# Minibinder design against a tail fiber protein

The target is a tail fiber protein, or possibly one domain of it. The site is a face of β-strands and adjoining loops, where small hydrophobic side chains lie among serines, threonines and other polar residues.

Target sequence: MALNNFSNANFVFSLNGRVISDWGEAANPCNEEPMSPKATMRKGQGGNAVALDHPNPGRRVTLSLNPGGNDSAYVQGLFNSNAVVTCSKQQIGTLEAAVGTEGRIVNDGPVGRGGATNITDDVYIIEFNTWSGSKGG

Starting binder, 67 residues forming three helices: SDKYPGISDEDLKAFKKQLKESKKRMSKKDLEKLKKIFEDILEDLKENGASDLAIEIVEITLEELFN

Predicted complex (target, then binder):
Amino acid sequence: MALNNFSNANFVFSLNGRVISDWGEAANPCNEEPMSPKATMRKGQGGNAVALDHPNPGRRVTLSLNPGGNDSAYVQGLFNSNAVVTCSKQQIGTLEAAVGTEGRIVNDGPVGRGGATNITDDVYIIEFNTWSGSKGG
Amino acid sequence: SDKYPGISDEDLKAFKKQLKESKKRMSKKDLEKLKKIFEDILEDLKENGASDLAIEIVEITLEELFN
Repeated sequence: MALNNFSNANFVFSLNGRVISDWGEAANPCNEEPMSPKATMRKGQGGNAVALDHPNPGRRVTLSLNPGGNDSAYVQGLFNSNAVVTCSKQQIGTLEAAVGTEGRIVNDGPVGRGGATNITDDVYIIEFNTWSGSKGG
Repeated sequence: SDKYPGISDEDLKAFKKQLKESKKRMSKKDLEKLKKIFEDILEDLKENGASDLAIEIVEITLEELFN
């Protein structure tokens, strides 16, 4: 199980103060991406300066957790209670670190959306309005 | 916990343990750069009025990695 070795320890991730460690089989079990581009315009001085000096893209984090584990149950509880969440992520070796705030778990995985498989990772999508940090070194 | 009211004693213990283990696998130079990154994050959080929990998480991180 590749995620049970130091690849699981290649980053530290917490959600509302709880360290999440029961990562599933997905290759990127804690994936983050901008919800919208911070700057989509090229040479924004001429044509697109109106739109995009500094857009405030939120951040989407997708967690893939071992199905039915304690970490998955914890995250499900946050989803069920509509909790406002804060996360922290510290990557080892790349100097990537960030804190996301004003987050909400917006999707509790494929089981609630169709196409879910009960033998695969429990997947949660969390969208954060505020993201502070460095994305790599 | 008493010092970090938004975080249970159990969660705090687990968080500290993971931070200590990650610290062992970083060079002193990488830790110094990471300290700067988290200090900047803390400043951003305070300037933007972030929740007590967000600030607590960063303060725990700074304490365990650098003290």

All structures and binding effects described here are computed, not measured in a laboratory. In each round, a script applies several edits together to the running best, and the variant is compared with that design.

## Helix 1 and its partner helices

In round 1, F15L/K33Y/L53D gives greatly impaired predicted binding. In the starting binder, Phe15 on helix 1 lies against target Val12, Ser14 and Val19, Lys33 on helix 2 meets target Leu95, and Leu53 on helix 3 meets target Asn16. The variant has no reliable placement on the target. Putting a charge in place of Leu53 may be costly, but all three helices change at once.

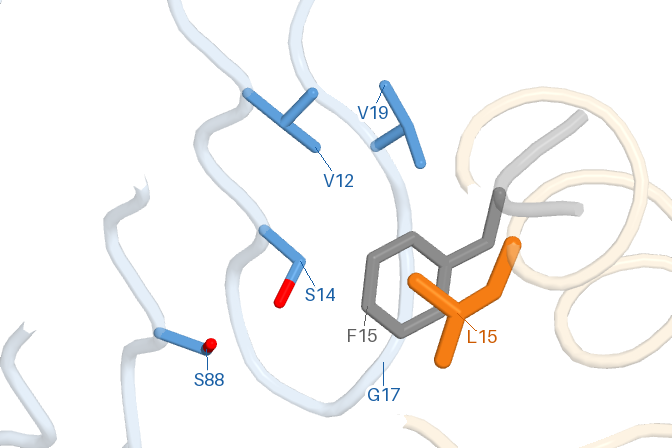
F15L near target Val12, Ser14 and Val19, with the old side chain in gray, the new one in orange and target residues in blue. Only one of the repeated predictions is pictured each time, with dashes for its possible hydrogen bonds; the discussion ignores those that don't recur across predictions.

If we introduce I7V/F15L/S22F/L34S in round 2, we can expect looser binding. Binder Ile7 originally rests on target Gly17, while binder Ser22 hydrogen-bonds to target Gln90 and binder Leu34 leans on that same glutamine. Phenylalanine cannot make the serine's bond, and the other edits remove nonpolar surface. With the new pose uncertain, neither explanation can be preferred.

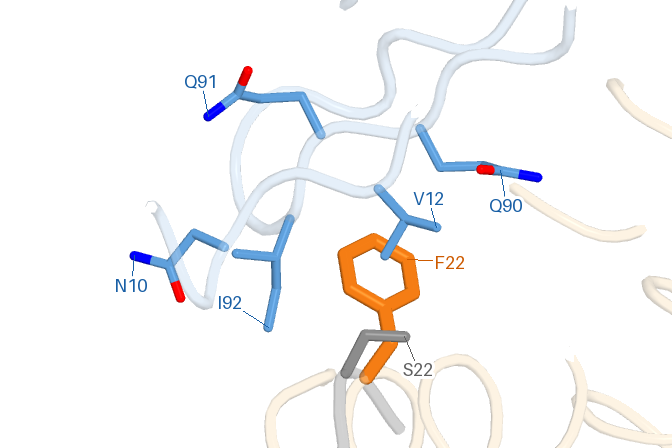
S22F beside target Val12, Gln90 and Ile92.

For round 3, the computed effect of F15L/S22L/R25Y/V58L on binding is strongly unfavorable. Binder Arg25 starts with a hydrogen bond to the backbone of target Ala9 and, like binder Ser22, touches target Ile92. Binder Val58 only grazes target Val99. Tyrosine may not reproduce arginine's flexible reach, though there is no dependable structure in which to check.

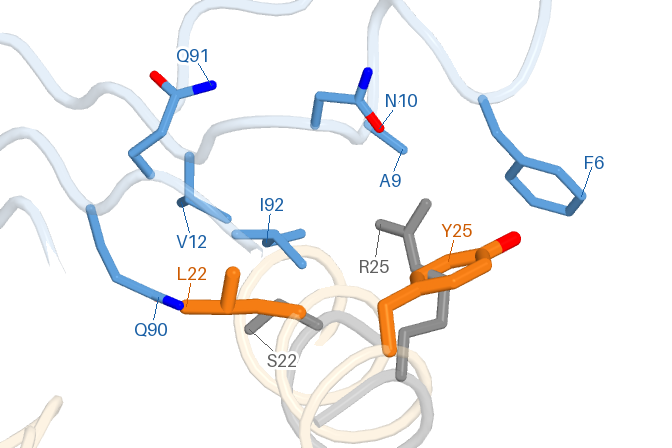
R25Y and S22L laid onto the earlier design's pose, near target Ala9, Gln90 and Ile92.

## Helix 2 and the strand face

Bottom line on R25Y/D30A/F38L, round 4: much poorer predicted binding. Besides replacing Arg25 again, this shortens binder Asp30, which contacts target Leu95, and removes the ring of binder Phe38 from target Gln90 and Ala97. Leucine plausibly fills that space less well, but the new contacts are unresolved.

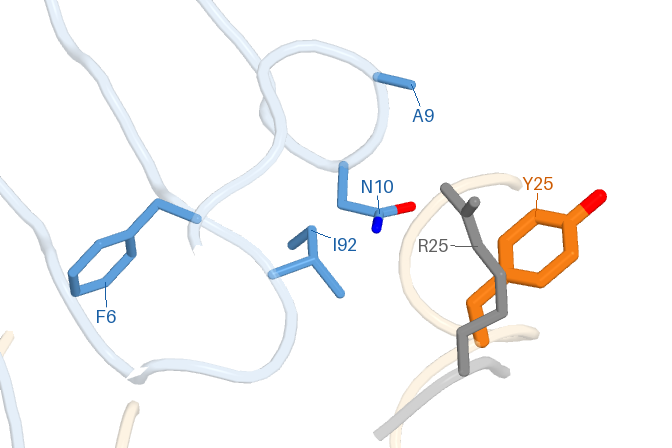
R25Y with target Phe6, Ala9, Asn10 and Ile92.

If the binder takes on D11S/A14M/I41N in round 5, its engagement with the target will likely be severely impaired. Binder Asp11 sits against target Arg18, and binder Ala14 brushes target Val19. Binder Ile41 is more central, covering target Ala97, Ala98, Val99, Ser132 and Gly133. No clear pose emerges, but a polar amide on this largely nonpolar patch is a reasonable suspect.

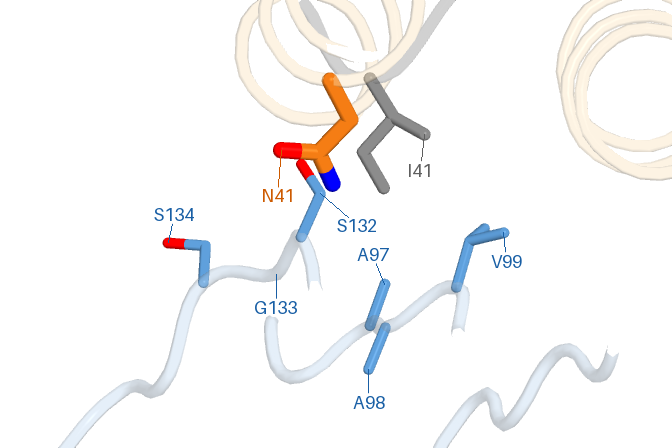
I41N over target Ala97, Val99, Ser132 and Gly133.

Round 6 brings Q18E/F38L/L53E, and modelled binding is greatly impaired. Glutamates replace binder Gln18, next to target Val12 and Val19, and binder Leu53, next to target Asn16. Shielding charges from water is generally expensive, and the binder also loses its Phe38 ring again. Either could matter, and the variant cannot be placed well enough to tell.

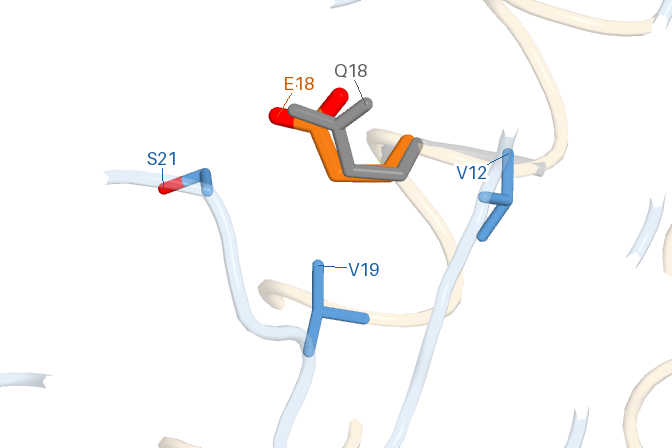
Q18E superimposed on the earlier design's pose, with target Val12, Val19 and Ser21.

With S22A/I41Y/L45M in round 7, we can expect far looser binding. Alanine lacks the hydroxyl that bonds to target Gln90, and methionine replaces binder Leu45 on target Val99. Tyrosine at binder position 41 may be too bulky where the helix meets the strands, an inference that rests on the starting structure alone.

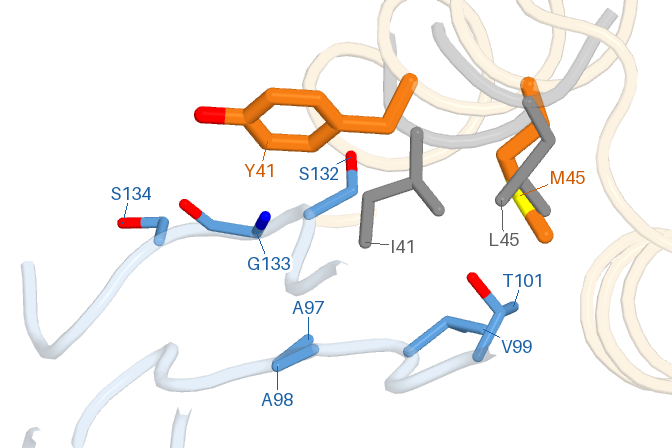
I41Y and L45M laid onto the earlier design's pose, over target Ala97, Val99 and Ser132.

In round 8, the predicted effect of R25K/K33F/L45W is strongly unfavorable. Lysine keeps the charge of binder Arg25 but has fewer hydrogen-bond donors to offer the backbone of target Ala9. The other edits put rigid rings where aliphatic chains meet target Leu95 and Val99. Crowding is possible, although the bound arrangement is uncertain.

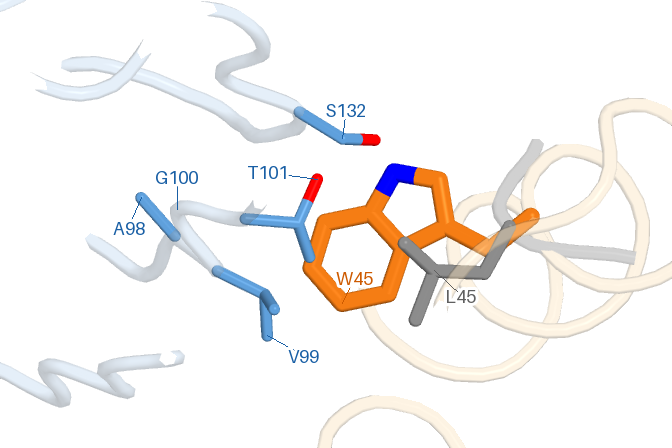
L45W superimposed on the earlier design's pose, near target Val99, Thr101 and Ser132.

The bottom line for round 9, I41V/L53I/I57L, is much poorer computed binding. Valine trims one carbon from binder Ile41. The helix 3 edits merely shift the branching of binder Leu53, on target Asn16, and binder Ile57, on target Gly17 and Thr86. That such mild swaps leave no trustworthy pose suggests that shape matters as well as hydrophobicity. The starting design is still the running best.

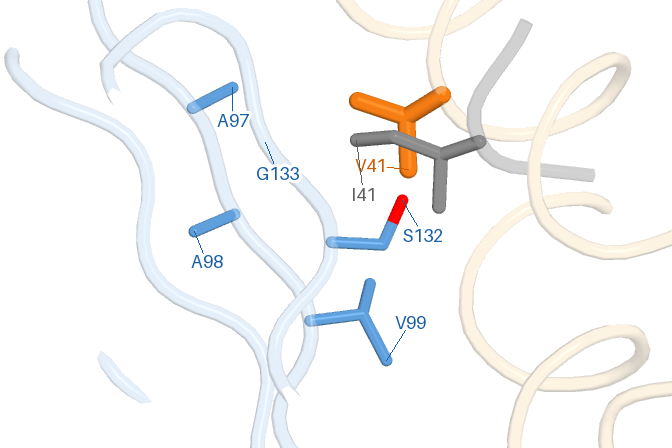
I41V facing target Ala97, Ala98, Val99, Ser132 and Gly133.

## The end of helix 2 and the flanking contacts

If the binder takes on L19I/N48K/S51P in round 10, its engagement will likely be greatly enhanced. Binder Asn48 has no lasting partner, whereas the longer Lys48 hydrogen-bonds to the backbone of target Trp131. In the binder's next loop, Ser51 only skims target Thr86, while Pro51 settles on target Thr101 and may stiffen the turn. Binder position 19 stays marginal.

The new contacts appear to outweigh those lost between binder Ile7, Arg25 and Leu34 and target Gly17, Ile92 and Gln90, respectively. No edit is tested alone, and all three pass into the new running best.

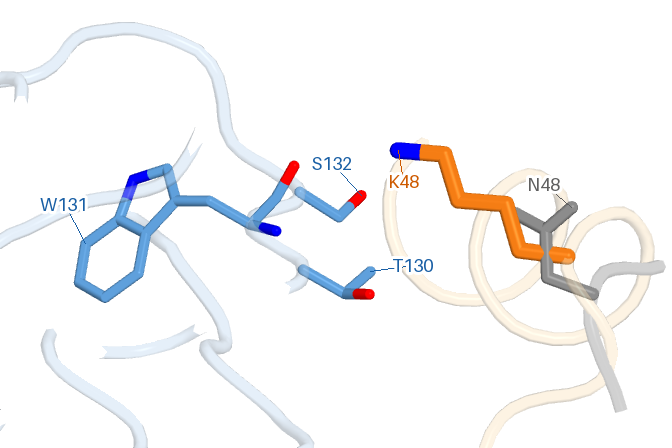
N48K alongside target Thr130, Trp131 and Ser132.

Round 11, Q18L/I37D/I57S, gives greatly impaired predicted binding. In the running best, binder Ile37 covers target Leu95 and Ala97, a surface that offers aspartate little in exchange for lost water. Binder Gln18 meets target Val12 and Val19, and binder Ile57 makes only light contacts. The added charge is a plausible cause, but no reliable pose supports it, and the edits are dropped.

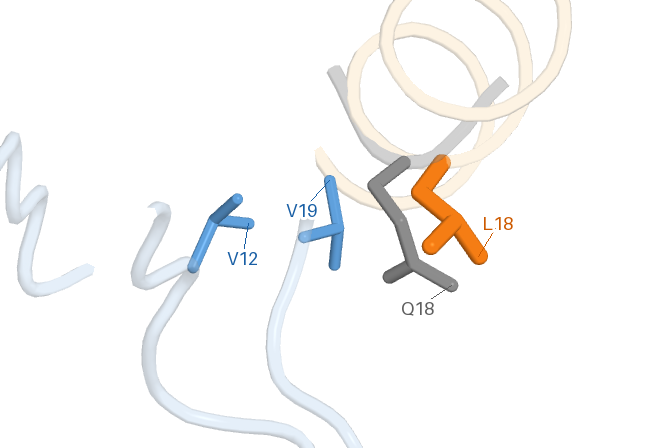
Q18L laid onto the earlier design's pose, beside target Val12 and Val19.

## Around target Gln90 and Val12

If we introduce D9E/S22I/F38W in round 12, we can expect tighter binding. Binder Ser22 by now contacts only target Ile92, while Ile22 also reaches target Val12 and Gln90. Binder Phe38 rests on target Gln90 and Ala97; Trp38 keeps the alanine contact, extends to target Val99 and hydrogen-bonds to the glutamine. An indole, with its broad face and NH donor, seems suited to this mixed surface.

Binder position 9 stays out of contact. Elsewhere, binder Leu34 regains target Gln90 and binder Ile41 loses target Ala98. This variant becomes the running best.

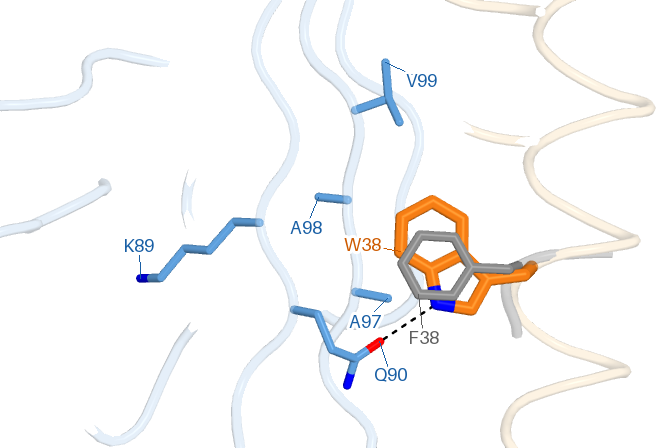
F38W among target Gln90, Ala97 and Val99.

For round 13, the computed effect of D30E/L34F/I37V/V58Q is strongly unfavorable. Binder Leu34 and Ile37 both press on target Leu95, so enlarging one and shrinking the other may spoil their fit. Binder Asp30 and Val58 hardly reach the target, though glutamine at 58 could disturb the binder's own fold. The variant has no convincing placement and is set aside.

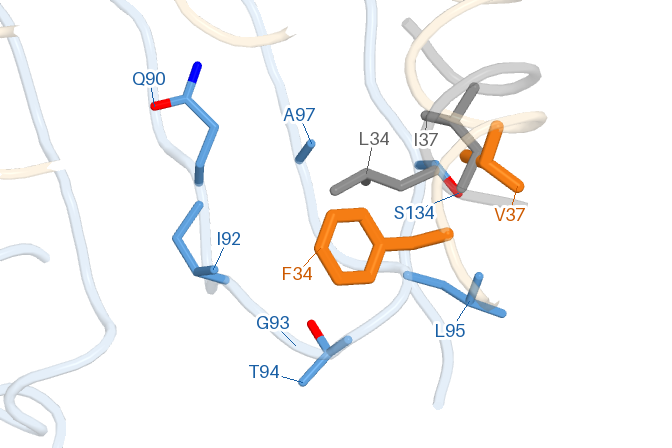
L34F and I37V around target Gln90, Leu95 and Ser134.

Bottom line on A14D/F15L/Q18A/T61I, round 14: improved predicted binding. Binder Asp14 sits against target Val19, which alanine only brushed. Binder Leu15 keeps target Val19 but gives up target Ser14, and binder Ala18 keeps only target Val12. Binder Ile61 gains a faint contact with target Ser88, binder Ile57 meets target Gly17, and binder Leu45 loses target Ser132.

These contacts do not clearly explain the gain. F15L also appears in rounds 1 to 3, so those losses do not rule out leucine here. All four edits carry forward.

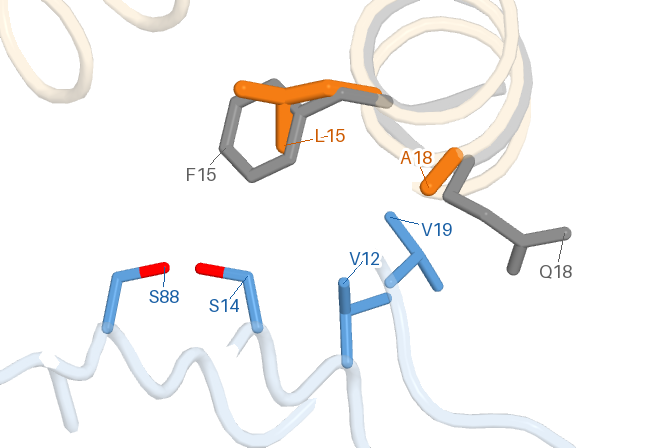
F15L and Q18A opposite target Val12, Ser14 and Val19.

## The target loop around Leu95

If the binder takes on D30N/L34S/V58A in round 15, its engagement will likely be roughly preserved. Binder Ser34 trades leucine's packing against target Gln90 and Leu95 for a hydrogen bond to the glutamine. Binder Asn30 meets target Leu95 more fully as binder Ile37 leaves it, and binder Ala58 loses a marginal contact. Gains and losses seem to cancel, and the running best is unchanged.

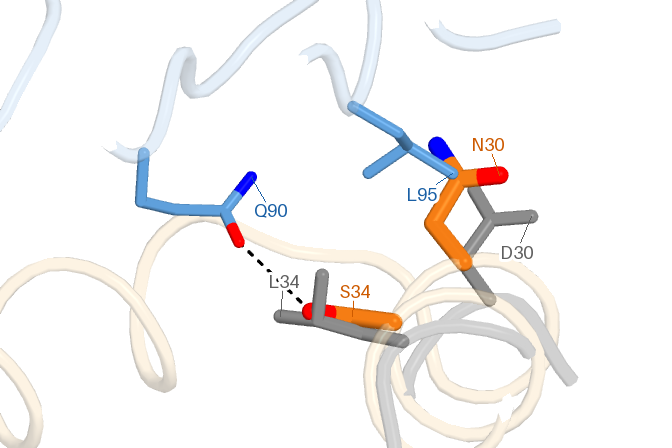
L34S and D30N next to target Gln90 and Leu95.

In round 16, M26L/L34S/K35I leaves modelled binding essentially unaltered. Binder Ser34 again bonds to target Gln90. Binder Leu26, like the methionine it replaces, only skims the target loop, and binder position 35 has no steady partner in either form. A small polar residue thus appears tolerable at 34 in this background, but the edits are not kept.

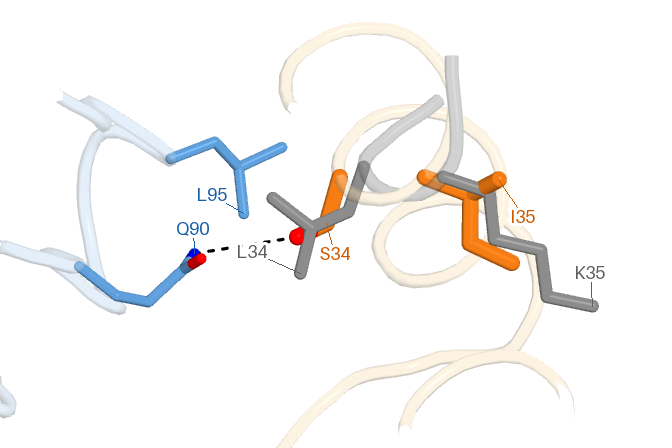
L34S and K35I, shown with target Gln90 and Leu95.

With D30Y/L34H/L45N/K48S in round 17, we can expect looser binding. Binder Tyr30 gains hydrogen bonds to the backbone of target Ile92 and Thr94, and binder His34 to that of target Gln91 and Thr94. At the other end of helix 2, binder Asn45 exchanges leucine's contact with target Val99 for a bond to target Ser132, while binder Asp44 loses its own bond to that serine. Binder Ser48 falls short of target Trp131. The losses at this end probably outweigh the new bonds in the loop.

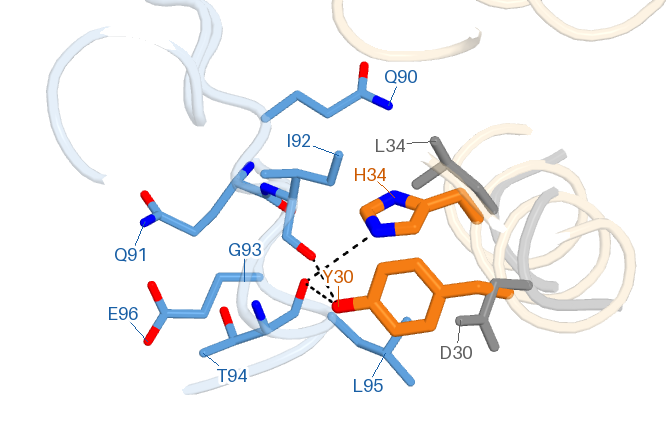
L34H and D30Y along target Gln91, Ile92, Thr94 and Leu95.

## The whole interface

The overall best is the round 14 design, which carries D9E/A14D/F15L/Q18A/L19I/S22I/F38W/N48K/S51P/T61I. It is predicted to bind far better than the start, and its interface is modelled with confidence.

Final sequence: SDKYPGISEEDLKDLKKAIKEIKKRMSKKDLEKLKKIWEDILEDLKEKGAPDLAIEIVEIILEELFN

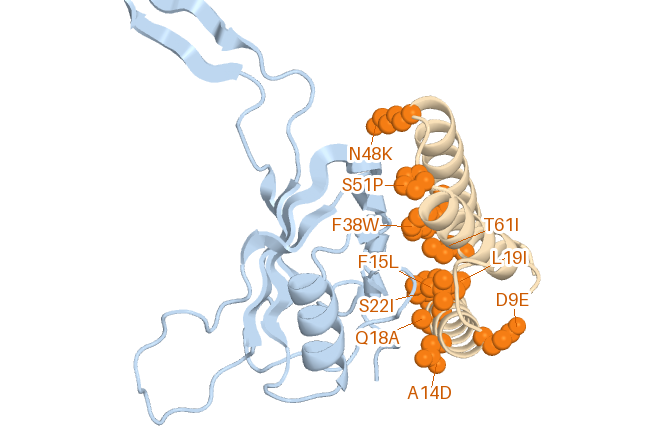
The final complex, with the target in pale blue, the binder in pale orange and side chains that differ from the start as orange spheres.

The predictions favor a hydrophobic stripe on binder helix 2, with Ile37, Ile41 and Leu45 covering target Leu95, Ala97 and Val99. Hydrogen bonds accompany it, from binder Trp38 to target Gln90, binder Asp44 to target Ser132, and binder Lys48 to the backbone of target Trp131. Binder Pro51 extends the interface to target Thr101.

On helix 1, they favor a branched hydrophobic residue at 22, between target Val12, Gln90 and Ile92, along with the combination of binder Asp14, Leu15 and Ala18 over target Val19 and Val12. On helix 3, binder Leu53 and Ile57 remain against target Asn16 and Gly17. Binder position 34 appears able to use either leucine packing or a serine hydrogen bond once the rest of the interface is in place.

Because the edits come in groups, the cautions are inferences too. The predictions disfavor variants that resize binder Ile41 or make it polar, shrink the ring at 38, put an acid at 37 or 53, or replace binder Arg25 or Leu45. They favor keeping the contacts with target Val99, Trp131 and Ser132 over trading them for extra hydrogen bonds in the loop.